The target is a putative MarR family transcriptional regulator from Actinomycetes.

Target sequence: MRESNPVERITQAPAFLLFRVGDAARDAVERSLERHGLRGKDFRVLAYAGTGTFAQQDLCRETGLDRTTMVAVIDRLERLGLAVRERGTDRRRQVVVPTEAGRRVLGTALTELEQVQEEFLAVLTPTARRGLHSALTRLFAVHDPSCAPDGTDPVDR

Starting binder sequence: ETALEEGRRIAERYRGTPAGRALRRFVDRVEEERRRHHHHHHEDDEELVSIATRALLVVEYLDN

This is the structural model for those sequences.
Amino acid sequence: MRESNPVERITQAPAFLLFRVGDAARDAVERSLERHGLRGKDFRVLAYAGTGTFAQQDLCRETGLDRTTMVAVIDRLERLGLAVRERGTDRRRQVVVPTEAGRRVLGTALTELEQVQEEFLAVLTPTARRGLHSALTRLFAVHDPSCAPDGTDPVDR
Amino acid sequence: ETALEEGRRIAERYRGTPAGRALRRFVDRVEEERRRHHHHHHEDDEELVSIATRALLVVEYLDN
């Protein structure tokens, strides 16, 4: 029992497992987006563009992407028919606006996330899933900067 | 709860994040436009806010 070396204690720790499983969950979401021709950067830019009138430099600030990368993302979104460059209401610069197809792709991808979660958790019994949800909810309430009890989730009993 | 009320609640919860701040600005703008124009289409706003809220939550979770 006490014979585990320091490396084994790290790799077997629940926190390390959470990190690795979280990466796998992120990958599953990203693969779901790729079925719509979207990369993670595309989804990120499209999501912000749907919330307002963003010029290219505004999107760089919000997403953390550099200008060259942003140009490429916007060009690809236009090529896919998911966003366009338009003139803003009171601006000389172009803004990026989702098309109707872009809004539909966002909506469809979001709806599919429920299926992604079902598939990801399929290895767990219903009892194990409830236990996992309970544990993660408690951990999230403590470690999320927003303090979950006052947030969007129901209060635990 | 309307989509606008939900979006405001989510934006407040995640106000320390870029996604949460973007959602807050969006919700504020929708509310202001409703006050200024009294007769605009609530149904279109509700769907738009719902999509924005969910999309920015996904962005927040994928980034952290």
């Amino acid at each position: 029992m006490r014979e585990s070396n320091p490396v084994e204690r790290i790799t077997q720790a629940p926190a390390f497992l959470l990190f690795r499983v979280g990466d796998a969950a992120r990958d599953a979401v990203e693969r779901s987006l790729e079925r719509h021709g979207l990369r993670g950067k595309d989804f990120r830019v499209l999501a912000y563009a749907g919330t307002g009138t963003f010029a290219q430099q505004d999107l760089c600030r919000e997403t953390g992407l550099d200008r060259t990368t942003m140009v490429a993302v916007i060009d690809r979104l236009e090529r896919l028919g998911l966003a366009v460059r338009e003139r803003g209401t009171d601006r000389r610069r172009q803004v990026v606006v989702p098309t109707e197809a872009g809004r539909r792709v966002l909506g469809t991808a979001l709806t599919e996330l429920e299926q992604v979660q079902e598939e990801f958790l399929a290895v767990l019994t219903p009892t194990a899933r409830r236990g996992l949800h309970s544990a993660l909810t408690r951990l999230f309430a403590v470690h999320d900067p927003s303090c979950a009890p006052d947030g969007t989730d129901p209060v635990d009993r | 709860e309307t989509a606008l009320e939900e979006g405001r609640r989510i934006a407040e919860r995640y106000r320390g994040t870029p996604a949460g701040r973007a959602l807050r600005r969006f919700v504020d703008r929708v509310e202001e436009e409703r006050r200024r124009h009294h007769h605009h289409h609530h149904e279109d706003d509700e769907e738009l806010v719902s999509i924005a809220t969910r999309a920015l939550l996904v962005v927040e979770y994928l980034d952290n």

All structures and effects on binding described here are computed predictions, not measurements.

## Design 1

Arginine in place of Glu12, valine in place of Ala22 and tryptophan in place of Val58 in the binder are a probable wash for predicted binding. On helix 3, Trp58 keeps valine's contacts with target Phe43 and Leu113 and adds Val29, Leu110 and Gln117. Val22 also reaches further, while Arg12 finds no steady partner. The wider contact brings no evident gain, and the starting binder remains the running best.

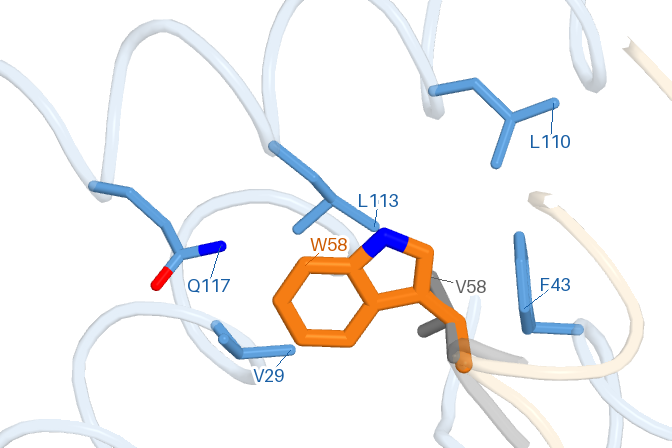
Tryptophan (orange) in place of Val58 (gray), with target Val29, Phe43, Leu110, Leu113 and Gln117 (blue). Each close-up shows one of several predicted models, with close polar atoms joined by dashes; the text goes by what most predictions agree on, which may be fewer bonds.

## Design 2

With serine in place of both Arg9 and Ile10, and aspartate in place of Leu62, the binder is predicted to bind far more loosely. Leu62, near the end of helix 3, lies against target Arg26 and Val29, whereas the two helix 1 residues have no steady target contact. The variant cannot be placed reliably. Charging a hydrophobic contact may be responsible, but the serines could also destabilize the fold.

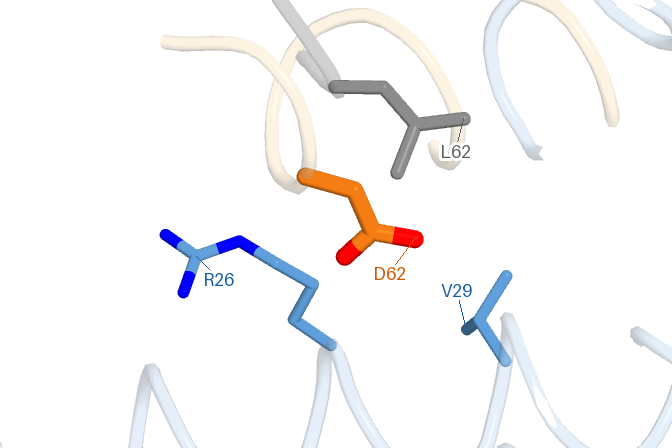
Aspartate in place of Leu62, with target Arg26 and Val29.

## Design 3

The binder with glycine in place of Tyr61 is a far weaker predicted hit than the running best. Tyr61 only grazes target Arg26, yet the variant has no dependable bound position. So small a contact hardly explains the loss; flexible glycine may instead loosen the end of helix 3.

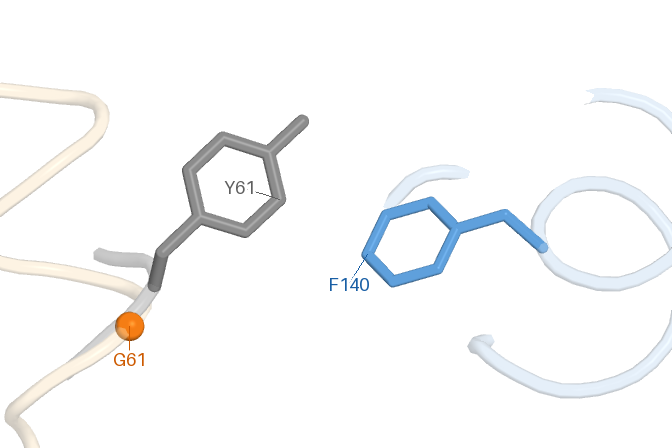
Glycine in place of Tyr61, with target Phe140.

## Design 4

With lysine in place of Pro18, the modelled binder matches the running best. Proline, on helix 2, brushes target Tyr48 and Glu62, while lysine hydrogen-bonds to the backbone of target Arg61. Competition from water may limit that bond's value, and lysine is not kept.

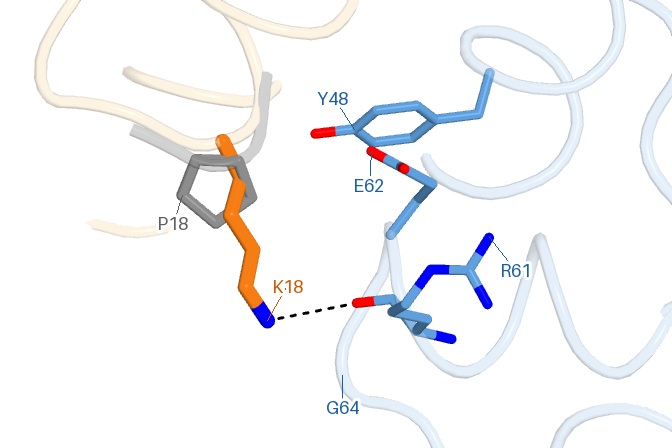
Lysine in place of Pro18, with target Tyr48, Arg61, Glu62 and Gly64.

## Design 5

The variant with tyrosine in place of Ala52 and tryptophan in place of Val58 is predicted to bind more tightly, and becomes the running best. Ala52 scarcely reaches target Thr51, whereas tyrosine covers Ala47, Gly50, Thr51 and Leu106. Trp58 adds target Val29 to Phe43 and Leu113. Both helix 3 rings plausibly bury more surface, although neither substitution is tested alone.

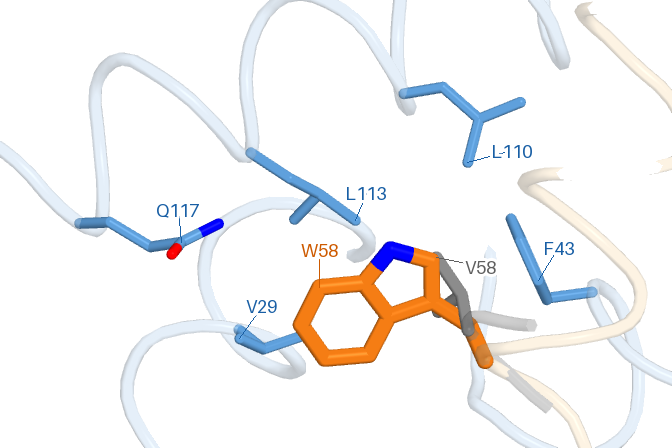
Tryptophan in place of Val58, with target Val29, Phe43, Leu110, Leu113 and Gln117.

## Design 6

The computed verdict on threonine in place of Arg15 is essentially unchanged binding. This loop arginine only skims target Asp153, and threonine has no steady partner, suggesting that the charge contributes little. The substitution is not kept.

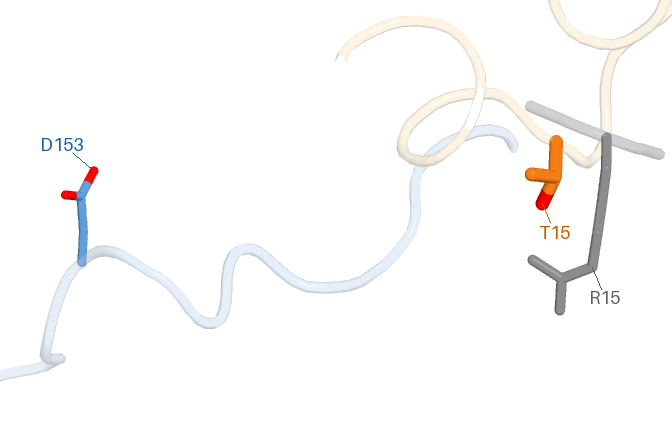
Threonine in place of Arg15, with target Asp153.

## Design 7

Glutamate in place of Ile51 is a probable impairment to predicted binding. Isoleucine, on helix 3, rests against target Leu106 and Gly107. Glutamate instead forms a salt bridge with target Arg103 and touches Leu110. The ion pair apparently does not repay the cost of putting a charge beside these leucines.

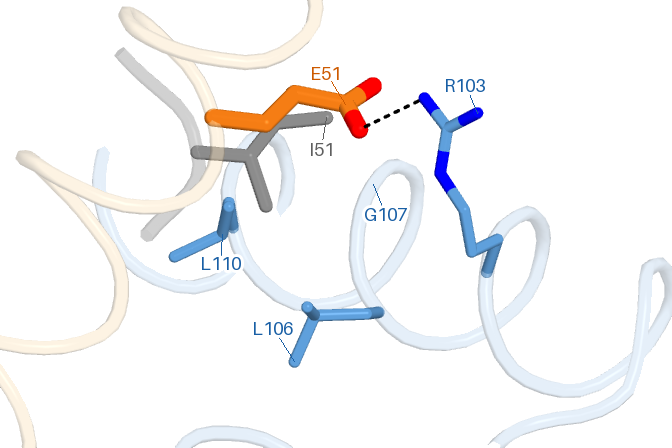
Glutamate in place of Ile51, with target Arg103, Leu106, Gly107 and Leu110.

## Design 8

With arginine in place of His42, glutamate in place of Leu48 and methionine in place of Tyr61, the binder is expected to bind much as before. These helix 3 positions make at most glancing contact before or after, and no substitution is kept. Tolerance of methionine suggests that position 61 needs no ring.

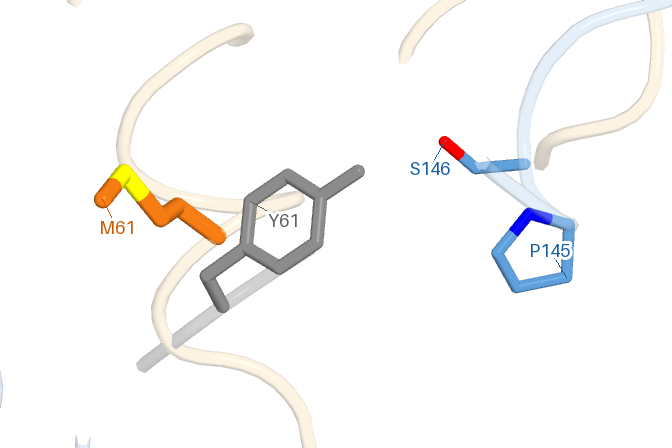
Methionine in place of Tyr61, with target Pro145 and Ser146.

## Design 9

The binder with leucine in place of Ile51 is a stronger predicted hit and becomes the running best. Leucine retains target Leu106 and exchanges Gly107 for Arg103. Elsewhere, binder Trp58 gains target Leu110, and binder Asn64 hydrogen-bonds to target Arg44. Branching further from the backbone may improve the fit and favor the helix while preserving hydrophobicity.

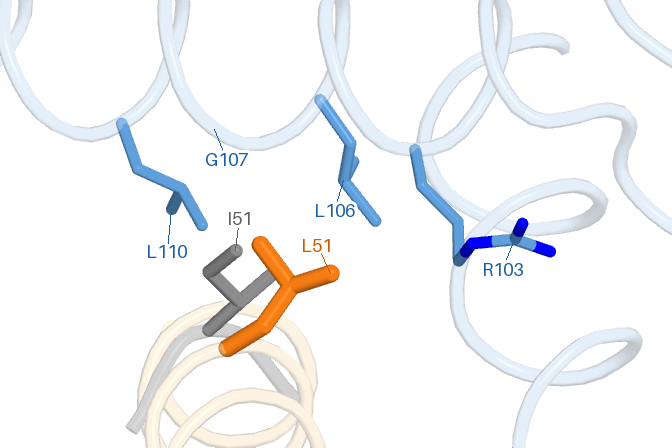
Leucine in place of Ile51, with target Arg103, Leu106, Gly107 and Leu110.

## Design 10

With asparagine in place of Tyr14, the modelled binder is level with the running best. The helix 1 tyrosine lies against target Phe140 and Ser146, and asparagine gives up both, so this patch appears dispensable. Tyr14 stays.

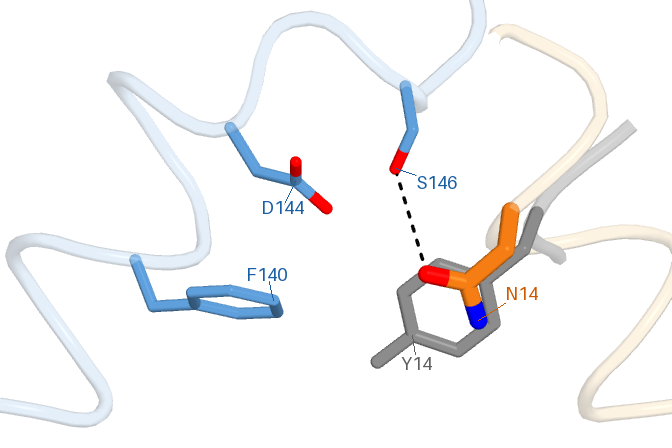
Asparagine in place of Tyr14, with target Phe140, Asp144 and Ser146.

## Design 11

The variant with valine in place of Phe26 and phenylalanine in place of Trp58 is predicted to bind about as tightly as the running best. Val26, on helix 2, still meets target Thr51. Phe58 loses target Gln117 but retains Val29, Phe43, Leu110 and Leu113, suggesting that a smaller ring can serve this hydrophobic pocket. Neither substitution is kept.

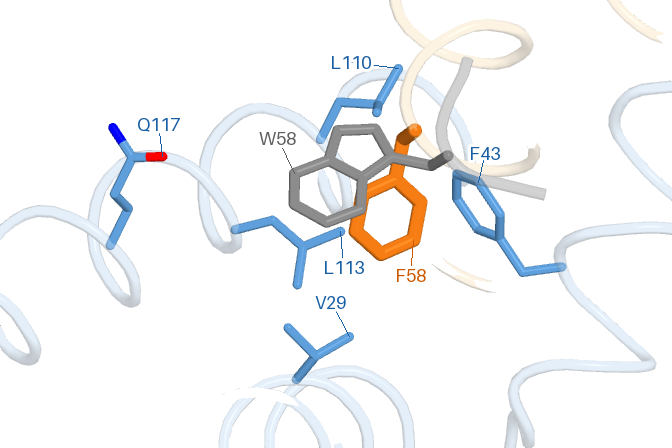
Phenylalanine in place of Trp58, with target Val29, Phe43, Leu110, Leu113 and Gln117.

## Design 12

The computed verdict on tyrosine in place of Leu51 is greatly reduced binding. Leucine contacts target Arg103 and Leu106; tyrosine spreads over Leu106, Gly107 and Leu110 and hydrogen-bonds to the backbone of Arg103 and Gly107. However, binder Tyr52 and Ala55 both lose target Leu106. The bulky ring may make its contacts at its neighbors' expense.

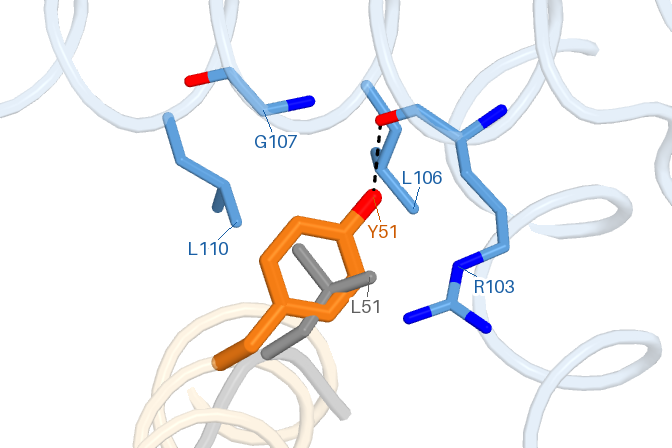
Tyrosine in place of Leu51, with target Arg103, Leu106, Gly107 and Leu110.

## Design 13

Phenylalanine in place of Arg25, valine in place of Tyr52 and arginine in place of Glu60 amount to a large predicted impairment. Phe25 forfeits the helix 2 salt bridge to target Glu62, and Val52 retains only target Gly50 from tyrosine's broad footprint. Arg60 gains a salt bridge to target Asp144 and a hydrogen bond to Ser146. The losses plausibly outweigh these gains, but their shares cannot be separated.

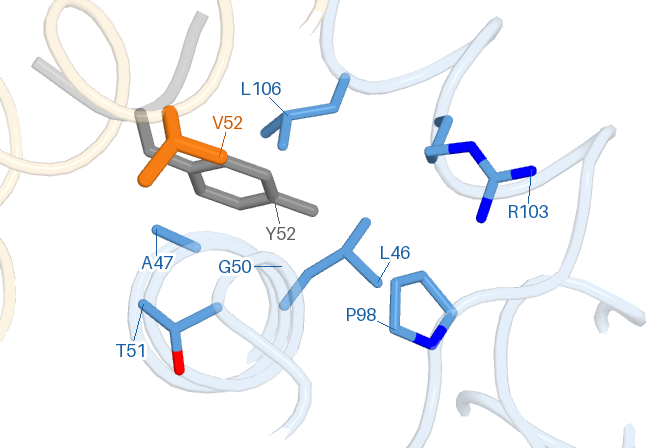
Valine in place of Tyr52, with target Leu46, Ala47, Gly50, Thr51, Pro98, Arg103 and Leu106.

## Design 14

With arginine in place of Glu12, asparagine in place of Gly16 and alanine in place of Tyr61, the binder is predicted to bind tighter, and all three are carried forward. Arg12 on helix 1 newly grazes target Ala148, while loop residue Asn16 loses glycine's faint contact with target Ser146. Ala61 gives up tyrosine's hydrogen bond involving target Arg26, but the backbone of binder Leu62 gains one, and binder Asp63 forms a salt bridge with target Arg44. The end of helix 3 may seat better, though no single substitution can be credited.

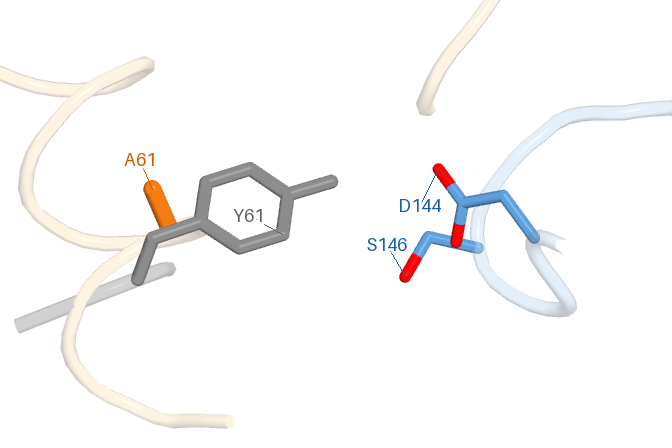
Alanine in place of Tyr61, with target Asp144 and Ser146.

## Design 15

The binder with phenylalanine in place of Tyr14, valine in place of Ala22 and isoleucine in place of Asp45 is a predicted hit comparable to the running best. Phe14 adds target Phe140, Val22 adds target Thr51 and Glu62, and position 45 remains without a steady partner. Loss of binder Ala19's backbone hydrogen bond to target Tyr48 may offset the gains. None is kept.

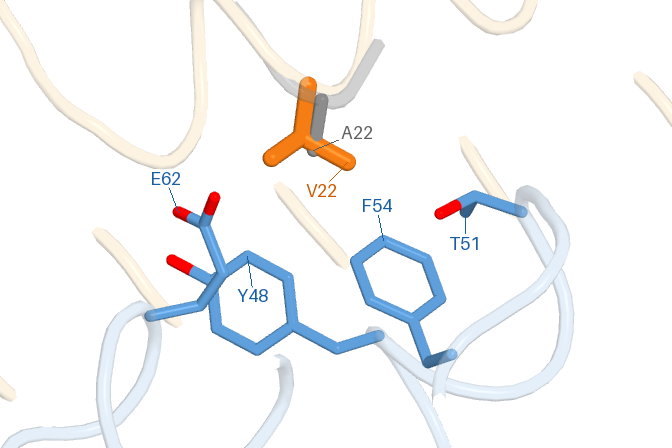
Valine in place of Ala22, with target Tyr48, Thr51, Phe54 and Glu62.

## Design 16

With only valine in place of Ala22, the modelled binder matches the running best. This helix 2 position again extends from target Tyr48 to Thr51 and Glu62, while binder Leu56 loses target Thr51. The added bulk seems merely to redistribute contact, and Ala22 stays.

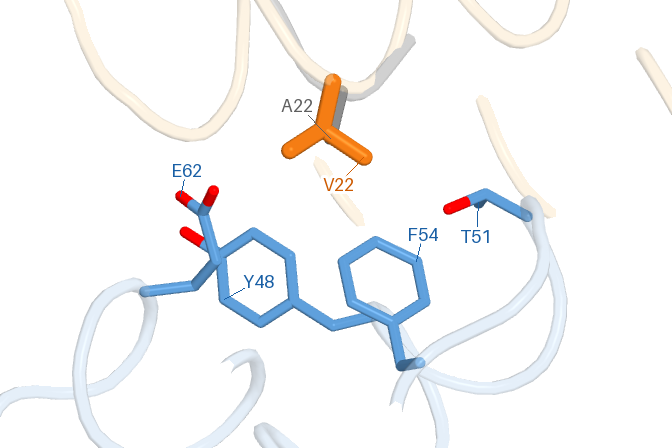
Valine in place of Ala22, with target Tyr48, Thr51, Phe54 and Glu62.

## Design 17

The variant with leucine in place of both Ala22 and Trp58 is predicted to bind less tightly than the running best. Leu58 no longer reaches target Val29 or Gln117. Leu22 adds target Thr51 and Phe54, but binder Ala19 loses its hydrogen bond to target Tyr48. An underfilled pocket, crowding at position 22, or both could be responsible.

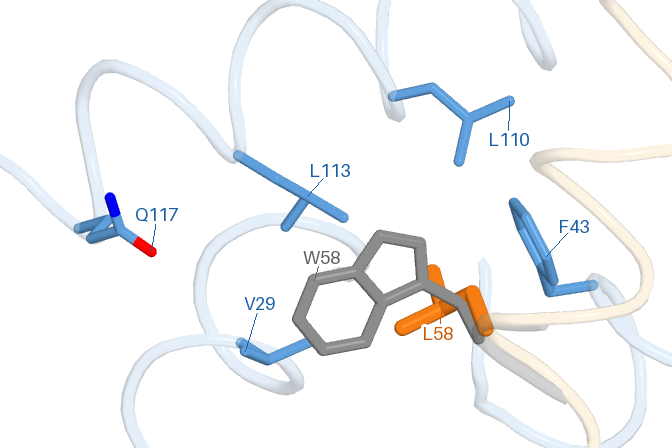
Leucine in place of Trp58, with target Val29, Phe43, Leu110, Leu113 and Gln117.

## Design 18

The computed verdict on tryptophan in place of Leu51, asparagine in place of Tyr52 and glutamine in place of Asp63 is greatly reduced binding. Trp51 meets only target Gly107 and Asn52 only target Thr51, so both abandon target Leu106. Neutral Gln63 loses the salt bridge to target Arg44. Any of these losses could contribute.

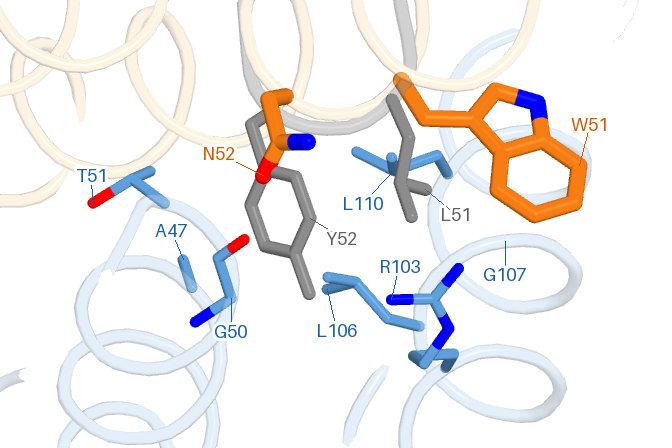
Asparagine in place of Tyr52 and tryptophan in place of Leu51, with target Ala47, Gly50, Thr51, Arg103, Leu106, Gly107 and Leu110.

## What the predictions favor

Design 14 is the overall best and is predicted to bind far better than the starting binder. It carries Tyr52 and Trp58 from design 5, Leu51 from design 9, and its own Arg12, Asn16 and Ala61.

Final binder sequence: ETALEEGRRIARRYRNTPAGRALRRFVDRVEEERRRHHHHHHEDDEELVSLYTRALLWVEALDN

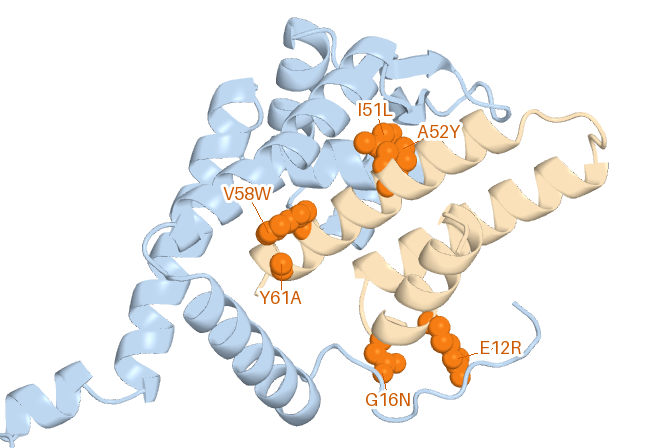
The final complex, with the target pale blue, the binder pale orange and side chains that differ from the start as orange spheres.

The predictions favor a closely fitted hydrophobic face on binder helix 3. Position 51 does best with leucine against target Arg103 and Leu106. Tyrosine at 52, spanning target Ala47, Gly50, Thr51 and Leu106, is favored together with an aromatic residue at 58, in the pocket of target Val29, Phe43, Leu110 and Leu113. Binder Ala55, Leu56 and Val59, which are never varied, complete this face with Leu62.

Around it, the best model pairs binder Arg25 with target Glu62 and binder Asp63 with target Arg44, although neither salt bridge is tested alone. Alanine or valine suffices at binder position 22, beside target Tyr48.

The predictions argue against glutamate or a bulky ring at binder position 51 and glycine at 61. Small residues at 52, leucine at 22 and 58, and aspartate at 62 also look unfavorable, but are seen only alongside other substitutions. Extra contacts or hydrogen bonds alone do not reliably improve predicted binding, particularly when neighboring hydrophobic contacts are lost.